# Reading a nanobody interface with ZapA

The target is the cell division protein ZapA from Arcicella, possibly a single domain of it, and the binder is a 123-residue nanobody.

Target sequence: MDKKIPCNIIVGTEAFSLSAANELEEEIVRKSAKLINEKMQHYQQKNGIKSTQRLLALAALDFVMSNLKFDLQHTDLQESVFDKVVELEKMIDHITTEFQ

Starting nanobody: QVQLVESGGGLAKPGGSLRLSCVATGTAVSTNDVGWYRQAPGKDRELVAEIFGSGLIIYADSVKGRFTISRDDAKNAVYLQMSDLKSEDTAVYYCNIDDYGGNPYATPPDSYWGQGTRVTVSS

Residues are numbered sequentially along each chain, without an antibody numbering scheme. All structures and outcomes here are computed predictions, plausible but untested by experiment.

The starting nanobody sits against a largely helical surface. In CDR2, Phe52, Leu56 and Ile58 gather around target Leu58, while Glu50 forms a salt bridge with target Lys46. CDR3 reaches across target Leu35, Glu38, Lys39, His42 and Phe63, and framework Tyr37 meets target Lys46 and Asn47. Each mutant is built on and compared with the parent sequence, the best design so far. Substitutions are always in the nanobody.

## 1. Pro109Gly

Pro109Gly leaves predicted binding about the same. The CDR3 proline rests against target His42, and glycine removes both its ring and its rigidity. The mutant cannot be placed reliably, so its contacts are unknown. The parent sequence stays.

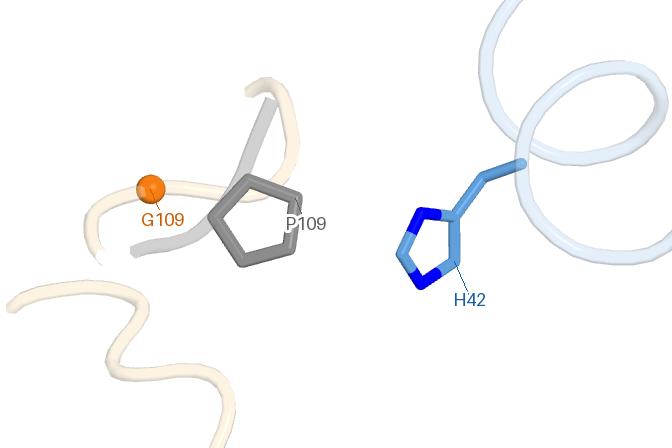
Pro109Gly beside target His42, with the old side chain gray, the new one orange and target residues blue, as in all close-ups. These views use one predicted model apiece and draw its polar contacts as dashes; the discussion ignores those that don't recur across predictions.

## 2. Gly53Gln

With Gly53Gln, predicted binding is essentially unchanged. The CDR2 glycine hydrogen-bonds through its backbone to target Lys69, which glutamine only grazes. Nanobody Ile58 trades target Leu58 for Asn47. Glycine is retained.

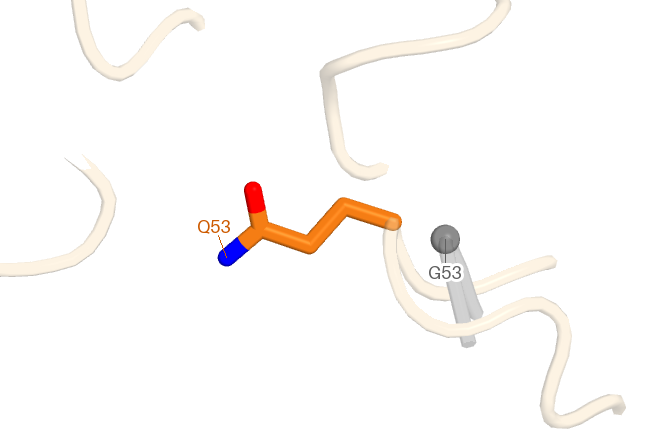
Gly53Gln, with no target residue close enough to draw.

## 3. Tyr100Val and Ser111Gly

This CDR3 pair makes no appreciable predicted difference and is not kept. Valine cannot make tyrosine's hydrogen bond to target Lys39, and Ser111 only skims target Lys46. The mutant's pose is too uncertain to interpret.

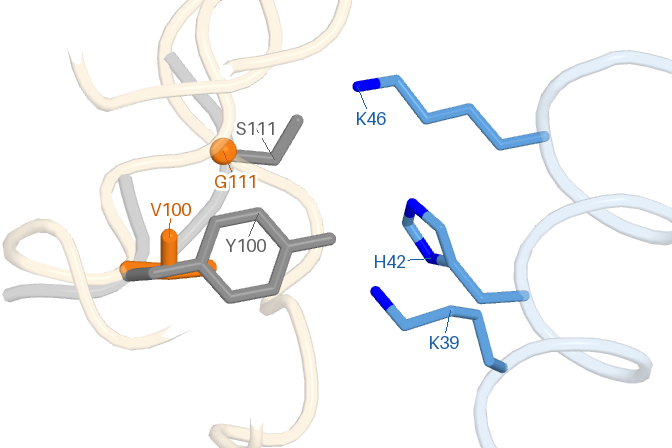
Tyr100Val and Ser111Gly with target Lys39, His42 and Lys46.

## 4. Gly53Ser and Tyr100Trp

The mutant is predicted to bind about as well as the parent sequence, which remains. Serine loses the backbone hydrogen bond to target Lys69. Tryptophan exchanges tyrosine's bond to target Lys39 for packing against His42, so gains and losses may cancel.

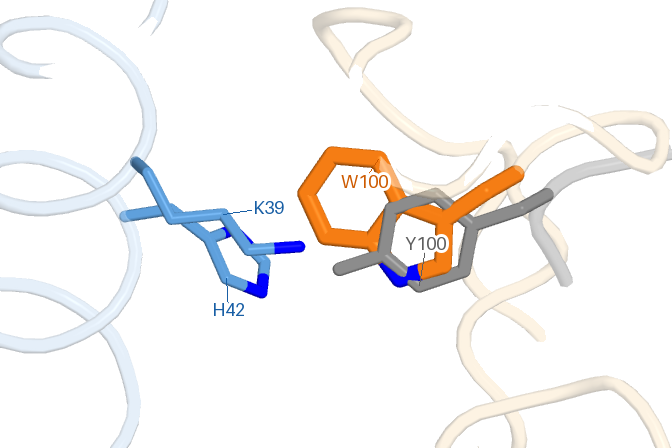
Tyr100Trp with target Lys39 and His42.

## 5. Asp98Thr and Tyr105Leu

These CDR3 substitutions are predicted to bind worse and are dropped. Asp98 pairs with target Lys46 and hydrogen-bonds to His42, while Tyr105 covers target Leu35 and Phe63. A charge and an aromatic ring disappear together, and no dependable pose shows which matters.

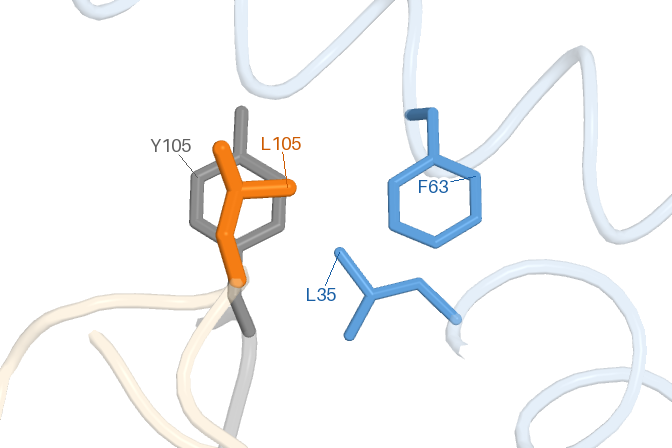
Tyr105Leu with target Leu35 and Phe63.

## 6. Glu50Tyr and Leu56Trp

Predicted binding is worse with this CDR2 pair, which is discarded. Glu50 engages target Lys46 and Asn47, and Leu56 nestles against target Leu58, Leu61 and Met65. Large rings might crowd these sites, but the mutant's placement is unresolved.

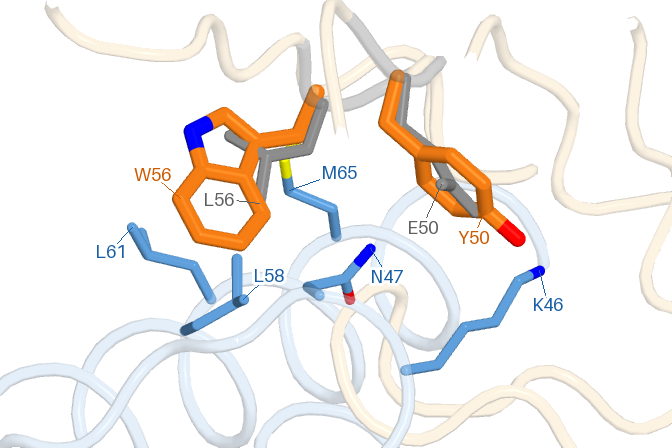
Glu50Tyr and Leu56Trp, laid onto the earlier pose, with target Lys46, Asn47, Leu58, Leu61 and Met65.

## 7. Gly53Arg

Gly53Arg is predicted to bind better and becomes the parent sequence. In place of the backbone bond to target Lys69, arginine forms a salt bridge with target Asp62 and a hydrogen bond to Ser66. Its reach and positive charge, which glutamine and serine do not combine, probably outweigh repulsion from nearby target Lys39. Nanobody Ser54 gives up its own hydrogen bond to target Asp62.

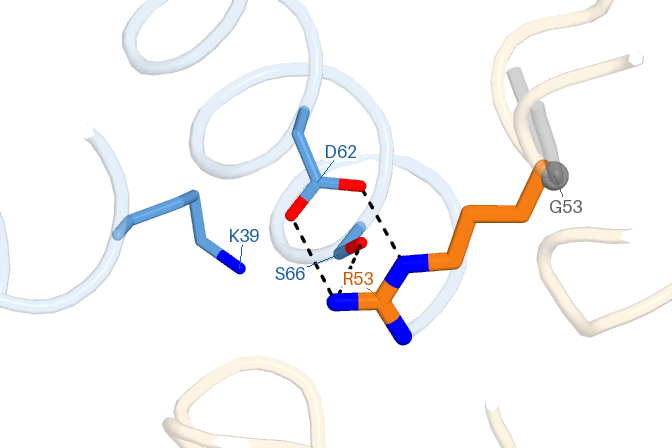
Gly53Arg, with the old binder laid onto the new pose, among target Lys39, Asp62 and Ser66.

## 8. Ser54Thr and Pro108Lys

The mutant is predicted to bind better, and both substitutions carry forward. Threonine, larger by a methyl group, keeps serine's contacts with target Leu61 and Met65 and adds Asp62. Position 108 stays peripheral, brushing target Glu38 instead of His42. Elsewhere, CDR3 gains contact with target Asn67 and Lys39, while nanobody Glu50 loses its salt bridge. Neither substitution can be credited alone.

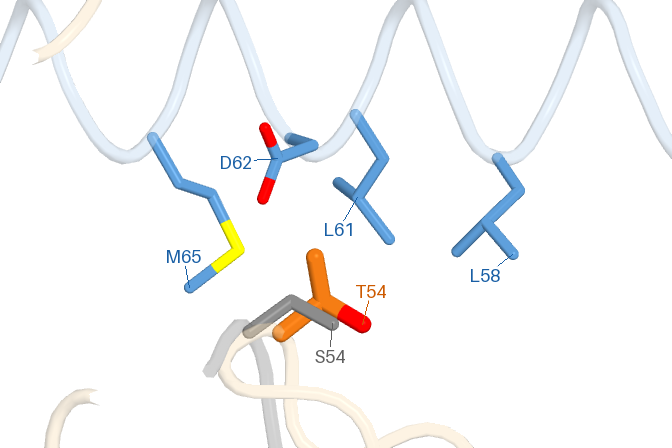
Ser54Thr with target Leu58, Leu61, Asp62 and Met65.

## 9. Phe52Val and Leu56Met

This CDR2 pair is predicted to bind far worse and is set aside. Phenylalanine spans target Tyr43, Asn47 and Leu58, whereas the short valine reaches only Tyr43. Methionine preserves contact with target Leu58. Framework Tyr37 also lets go of target Lys46 and Asn47, suggesting that the disturbance spreads beyond the loop.

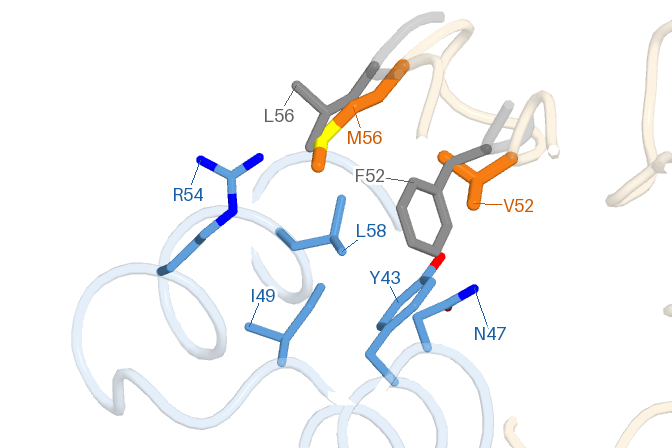
Phe52Val and Leu56Met with target Tyr43, Asn47, Ile49, Arg54 and Leu58.

## 10. Tyr100Trp and Ala106Glu

Together these are predicted to bind better, giving a new parent sequence. Tyrosine by now only grazes target Lys39, His42 and Tyr43, and the broader tryptophan lies against them. Glutamate keeps alanine's backbone hydrogen bond to target Lys39. Fuller packing is a plausible cause, but tryptophan brought no net gain in mutant 4, so the glutamate or the changed surroundings may matter.

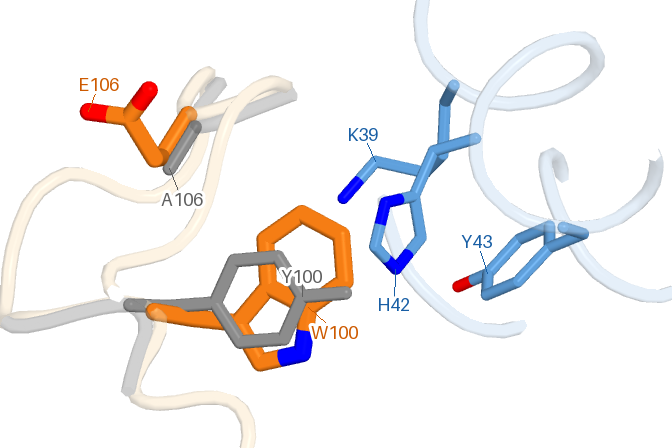
Tyr100Trp and Ala106Glu with target Lys39, His42 and Tyr43.

## 11. Pro104Glu and Tyr105Asn

Predicted binding becomes far worse, so neither CDR3 substitution stays. Glutamate still touches target Ser66 and Phe70 but loses proline's backbone bond to Ser66 and its contact with Asn67. Asparagine keeps target Leu35 but loses tyrosine's hydrogen bond to Asn67. The rings may hold this stretch in a shape that fits the helix.

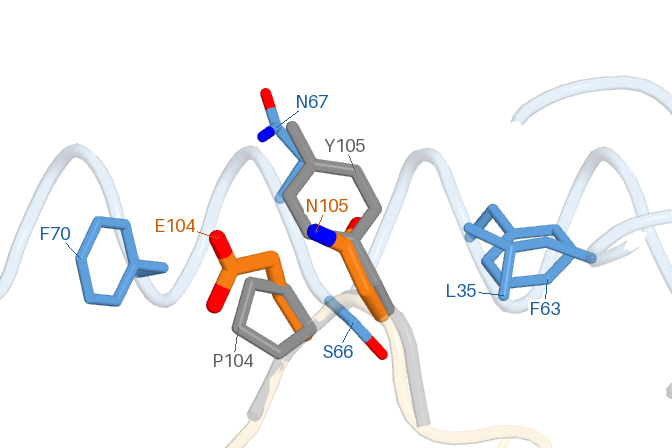
Pro104Glu and Tyr105Asn with target Leu35, Phe63, Ser66, Asn67 and Phe70.

## 12. Phe52Trp and Thr54Gly

This mutant is predicted to bind far worse and is not adopted. Tryptophan leaves phenylalanine's target partners Asn47 and Ile49 for Leu61, Asp62 and Met65, the patch threonine covers in the parent sequence. Glycine makes no stable contact, and nanobody Leu56 and Ile58 lose their packing. A bigger ring apparently cannot replace the original arrangement.

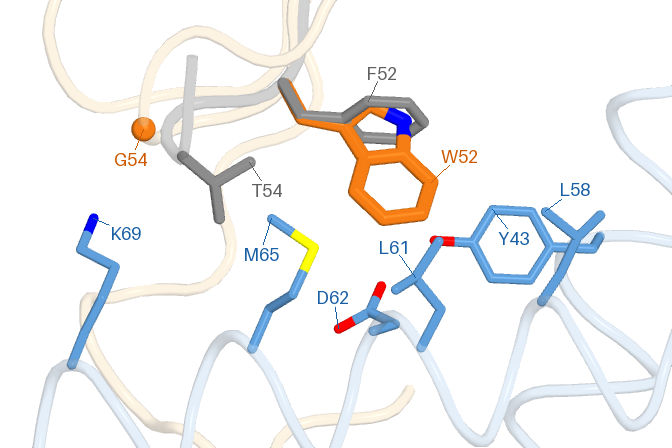
Phe52Trp and Thr54Gly, with the old binder laid onto the new pose, among target Tyr43, Leu58, Leu61, Asp62, Met65 and Lys69.

## 13. Asp33Trp and Thr107Arg

The pair is predicted to bind far worse, leaving the parent sequence in place. Asp33 in CDR1 only skims target Tyr43, but Thr107 in CDR3 fits among target Leu35, Glu38, Lys39 and Phe63, hydrogen-bonding to Glu38. Arginine may be too long for that niche, although no reliable pose emerges and tryptophan could contribute.

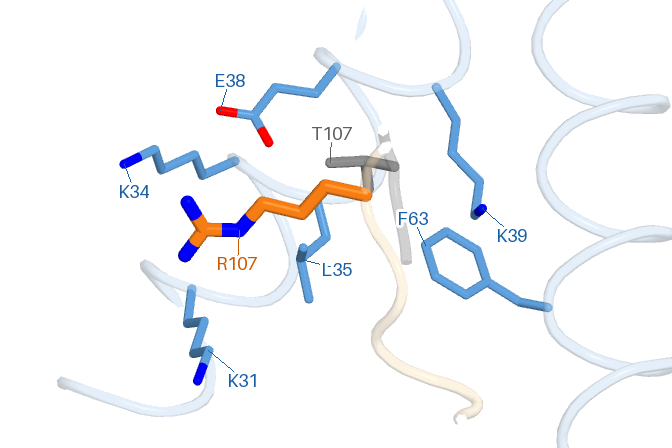
Thr107Arg with target Lys31, Lys34, Leu35, Glu38, Lys39 and Phe63.

## 14. Ile58Tyr and Asn96Ser

Predicted binding holds about level, and the parent sequence stands. Tyrosine in CDR2 takes over isoleucine's contact with target Ile49, and serine in CDR3 preserves asparagine's hydrogen bond to target Lys46. Each newcomer seems able to do the old job.

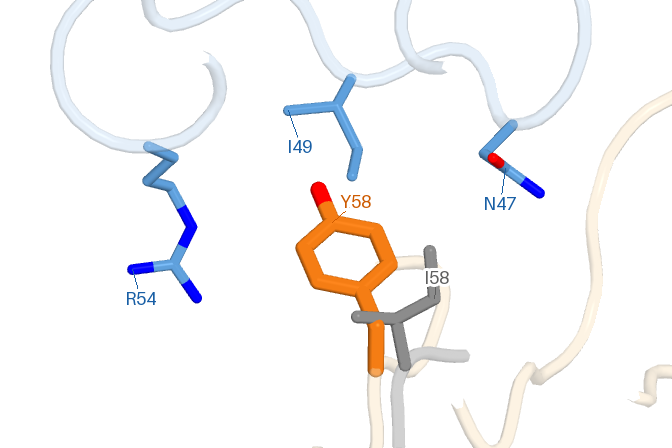
Ile58Tyr with target Asn47, Ile49 and Arg54.

## 15. Asp98Ala

Asp98Ala has little predicted effect and is not kept. Alanine gives up the salt bridge with target Lys46 and the hydrogen bond to His42, while framework Tyr37 gains a bond to that lysine. Exposed salt bridges often add little because water competes for both partners. This hints that Tyr105Leu was the costlier part of mutant 5.

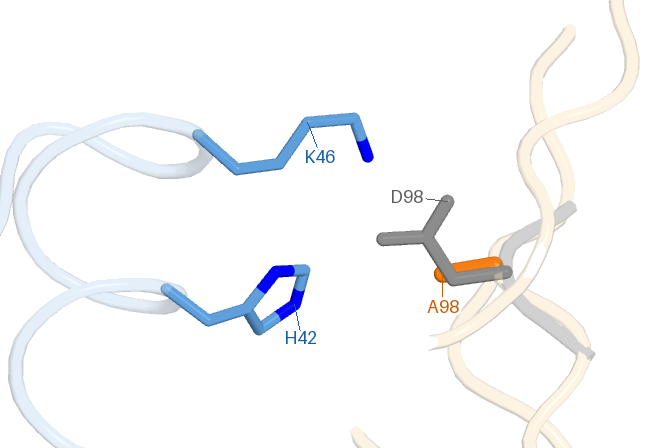
Asp98Ala with target His42 and Lys46.

## 16. Phe52Gly and Leu56Asn

With these substitutions the nanobody is predicted to bind far worse, and both are rejected. Glycine abandons phenylalanine's contacts with target Tyr43, Asn47, Ile49 and Leu58. Polar asparagine only brushes target Arg54 and Leu58, where leucine sat against the latter. CDR2 probably loses much of its hydrophobic footing.

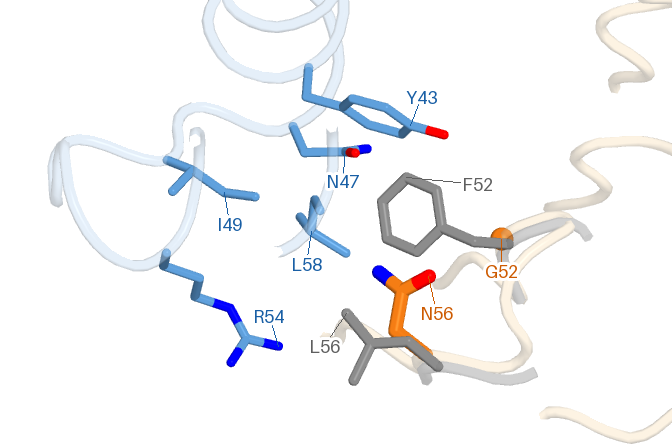
Phe52Gly and Leu56Asn with target Tyr43, Asn47, Ile49, Arg54 and Leu58.

## 17. Phe52Val and Leu56Arg

Far worse binding is predicted here too, so the parent sequence continues. Valine removes the ring, and arginine puts a charge where leucine meets hydrophobic target Leu58. The pose is uncertain, but sharing Phe52Val with mutant 9 casts suspicion on that substitution.

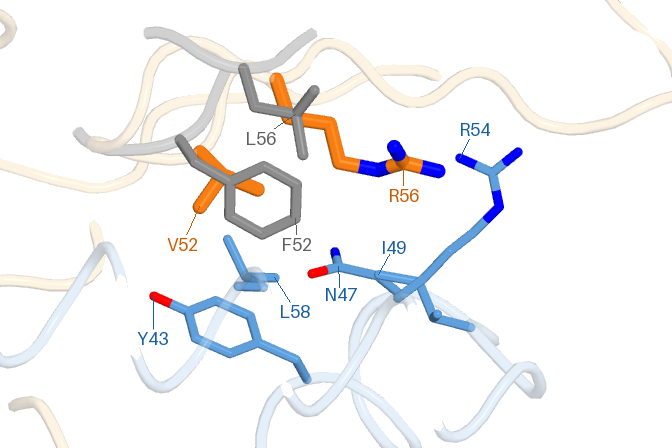
Phe52Val and Leu56Arg with target Tyr43, Asn47, Ile49, Arg54 and Leu58.

## 18. Thr107Lys

Thr107Lys alone is predicted to bind far worse and is discarded. Lysine keeps target Leu35 but loses Glu38, Lys39 and Phe63, and its charge approaches target Lys34. Nanobody Trp100 and Tyr105 also lose packing. Poor fit and repulsion are likely causes, and could apply to arginine in mutant 13.

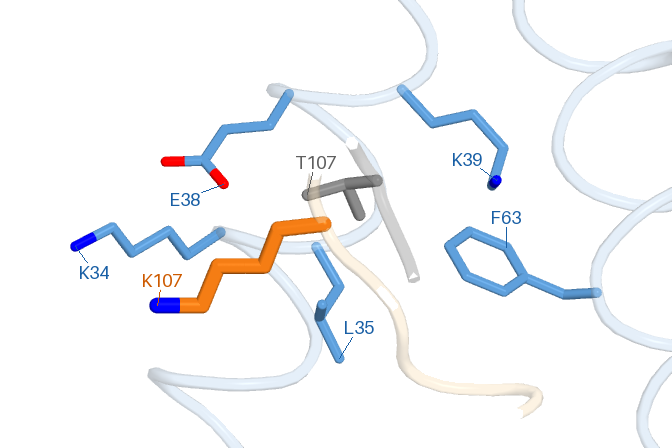
Thr107Lys with target Lys34, Leu35, Glu38, Lys39 and Phe63.

## 19. Asp98Val and Ser111Gly

The mutant is predicted to bind much like the parent sequence and does not replace it. Valine leans on target His42 without aspartate's polar bonds, and glycine loses a faint touch on target Lys46. As with Asp98Ala, nanobody Tyr37 gains a hydrogen bond to that lysine, perhaps compensating.

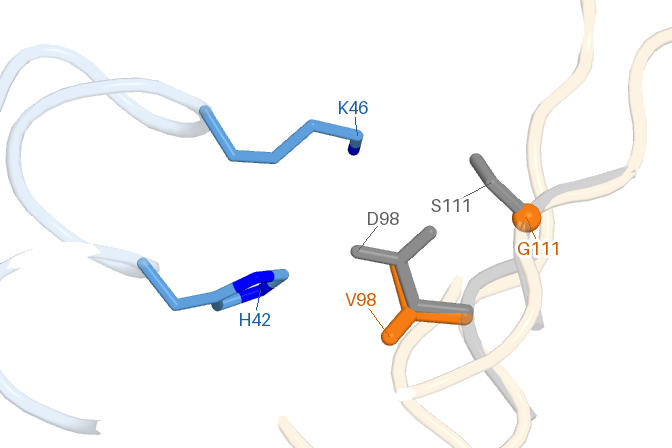
Asp98Val and Ser111Gly with target His42 and Lys46.

## What ZapA wants from a binder

The best design is mutant 10, carrying Gly53Arg, Ser54Thr, Tyr100Trp, Ala106Glu and Pro108Lys. It is predicted to bind far better than the start, with moderate confidence in the modelled interface.

Final nanobody: QVQLVESGGGLAKPGGSLRLSCVATGTAVSTNDVGWYRQAPGKDRELVAEIFRTGLIIYADSVKGRFTISRDDAKNAVYLQMSDLKSEDTAVYYCNIDDWGGNPYETKPDSYWGQGTRVTVSS

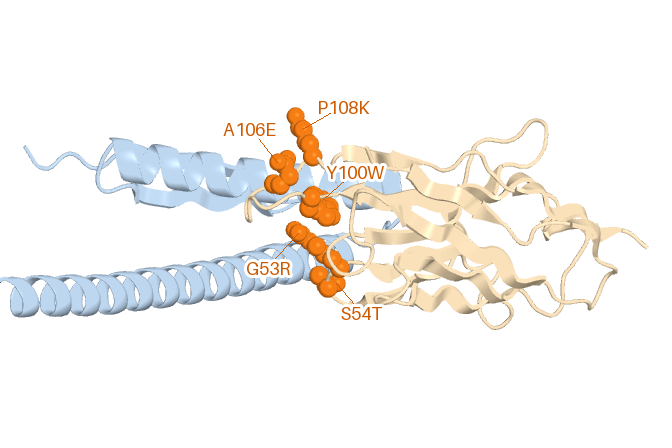
The final complex, with the target pale blue, the nanobody pale orange and side chains that differ from the start as orange spheres.

In CDR2, the predictions favor arginine at 53 to reach target Asp62. They also favor a closely fitted cluster of Phe52, Thr54 and Leu56 over target Tyr43, Leu58, Leu61 and Met65, although these positions were only changed in pairs.

In CDR3, they favor a compact, hydrogen-bonding threonine at 107 beside target Glu38, the rings of Pro104 and Tyr105 near target Asn67, and, in company with Glu106, a broad tryptophan at 100 across target Lys39, His42 and Tyr43. Framework Tyr37 and Trp113 support the interface at target Lys46, while nanobody positions 58, 96, 98 and 111 tolerate the changes seen in mutants 14, 15 and 19.

The predictions argue against long, positive side chains at 107, stripping the rings from 104 and 105, and shrinking or enlarging Phe52 while altering its neighbors.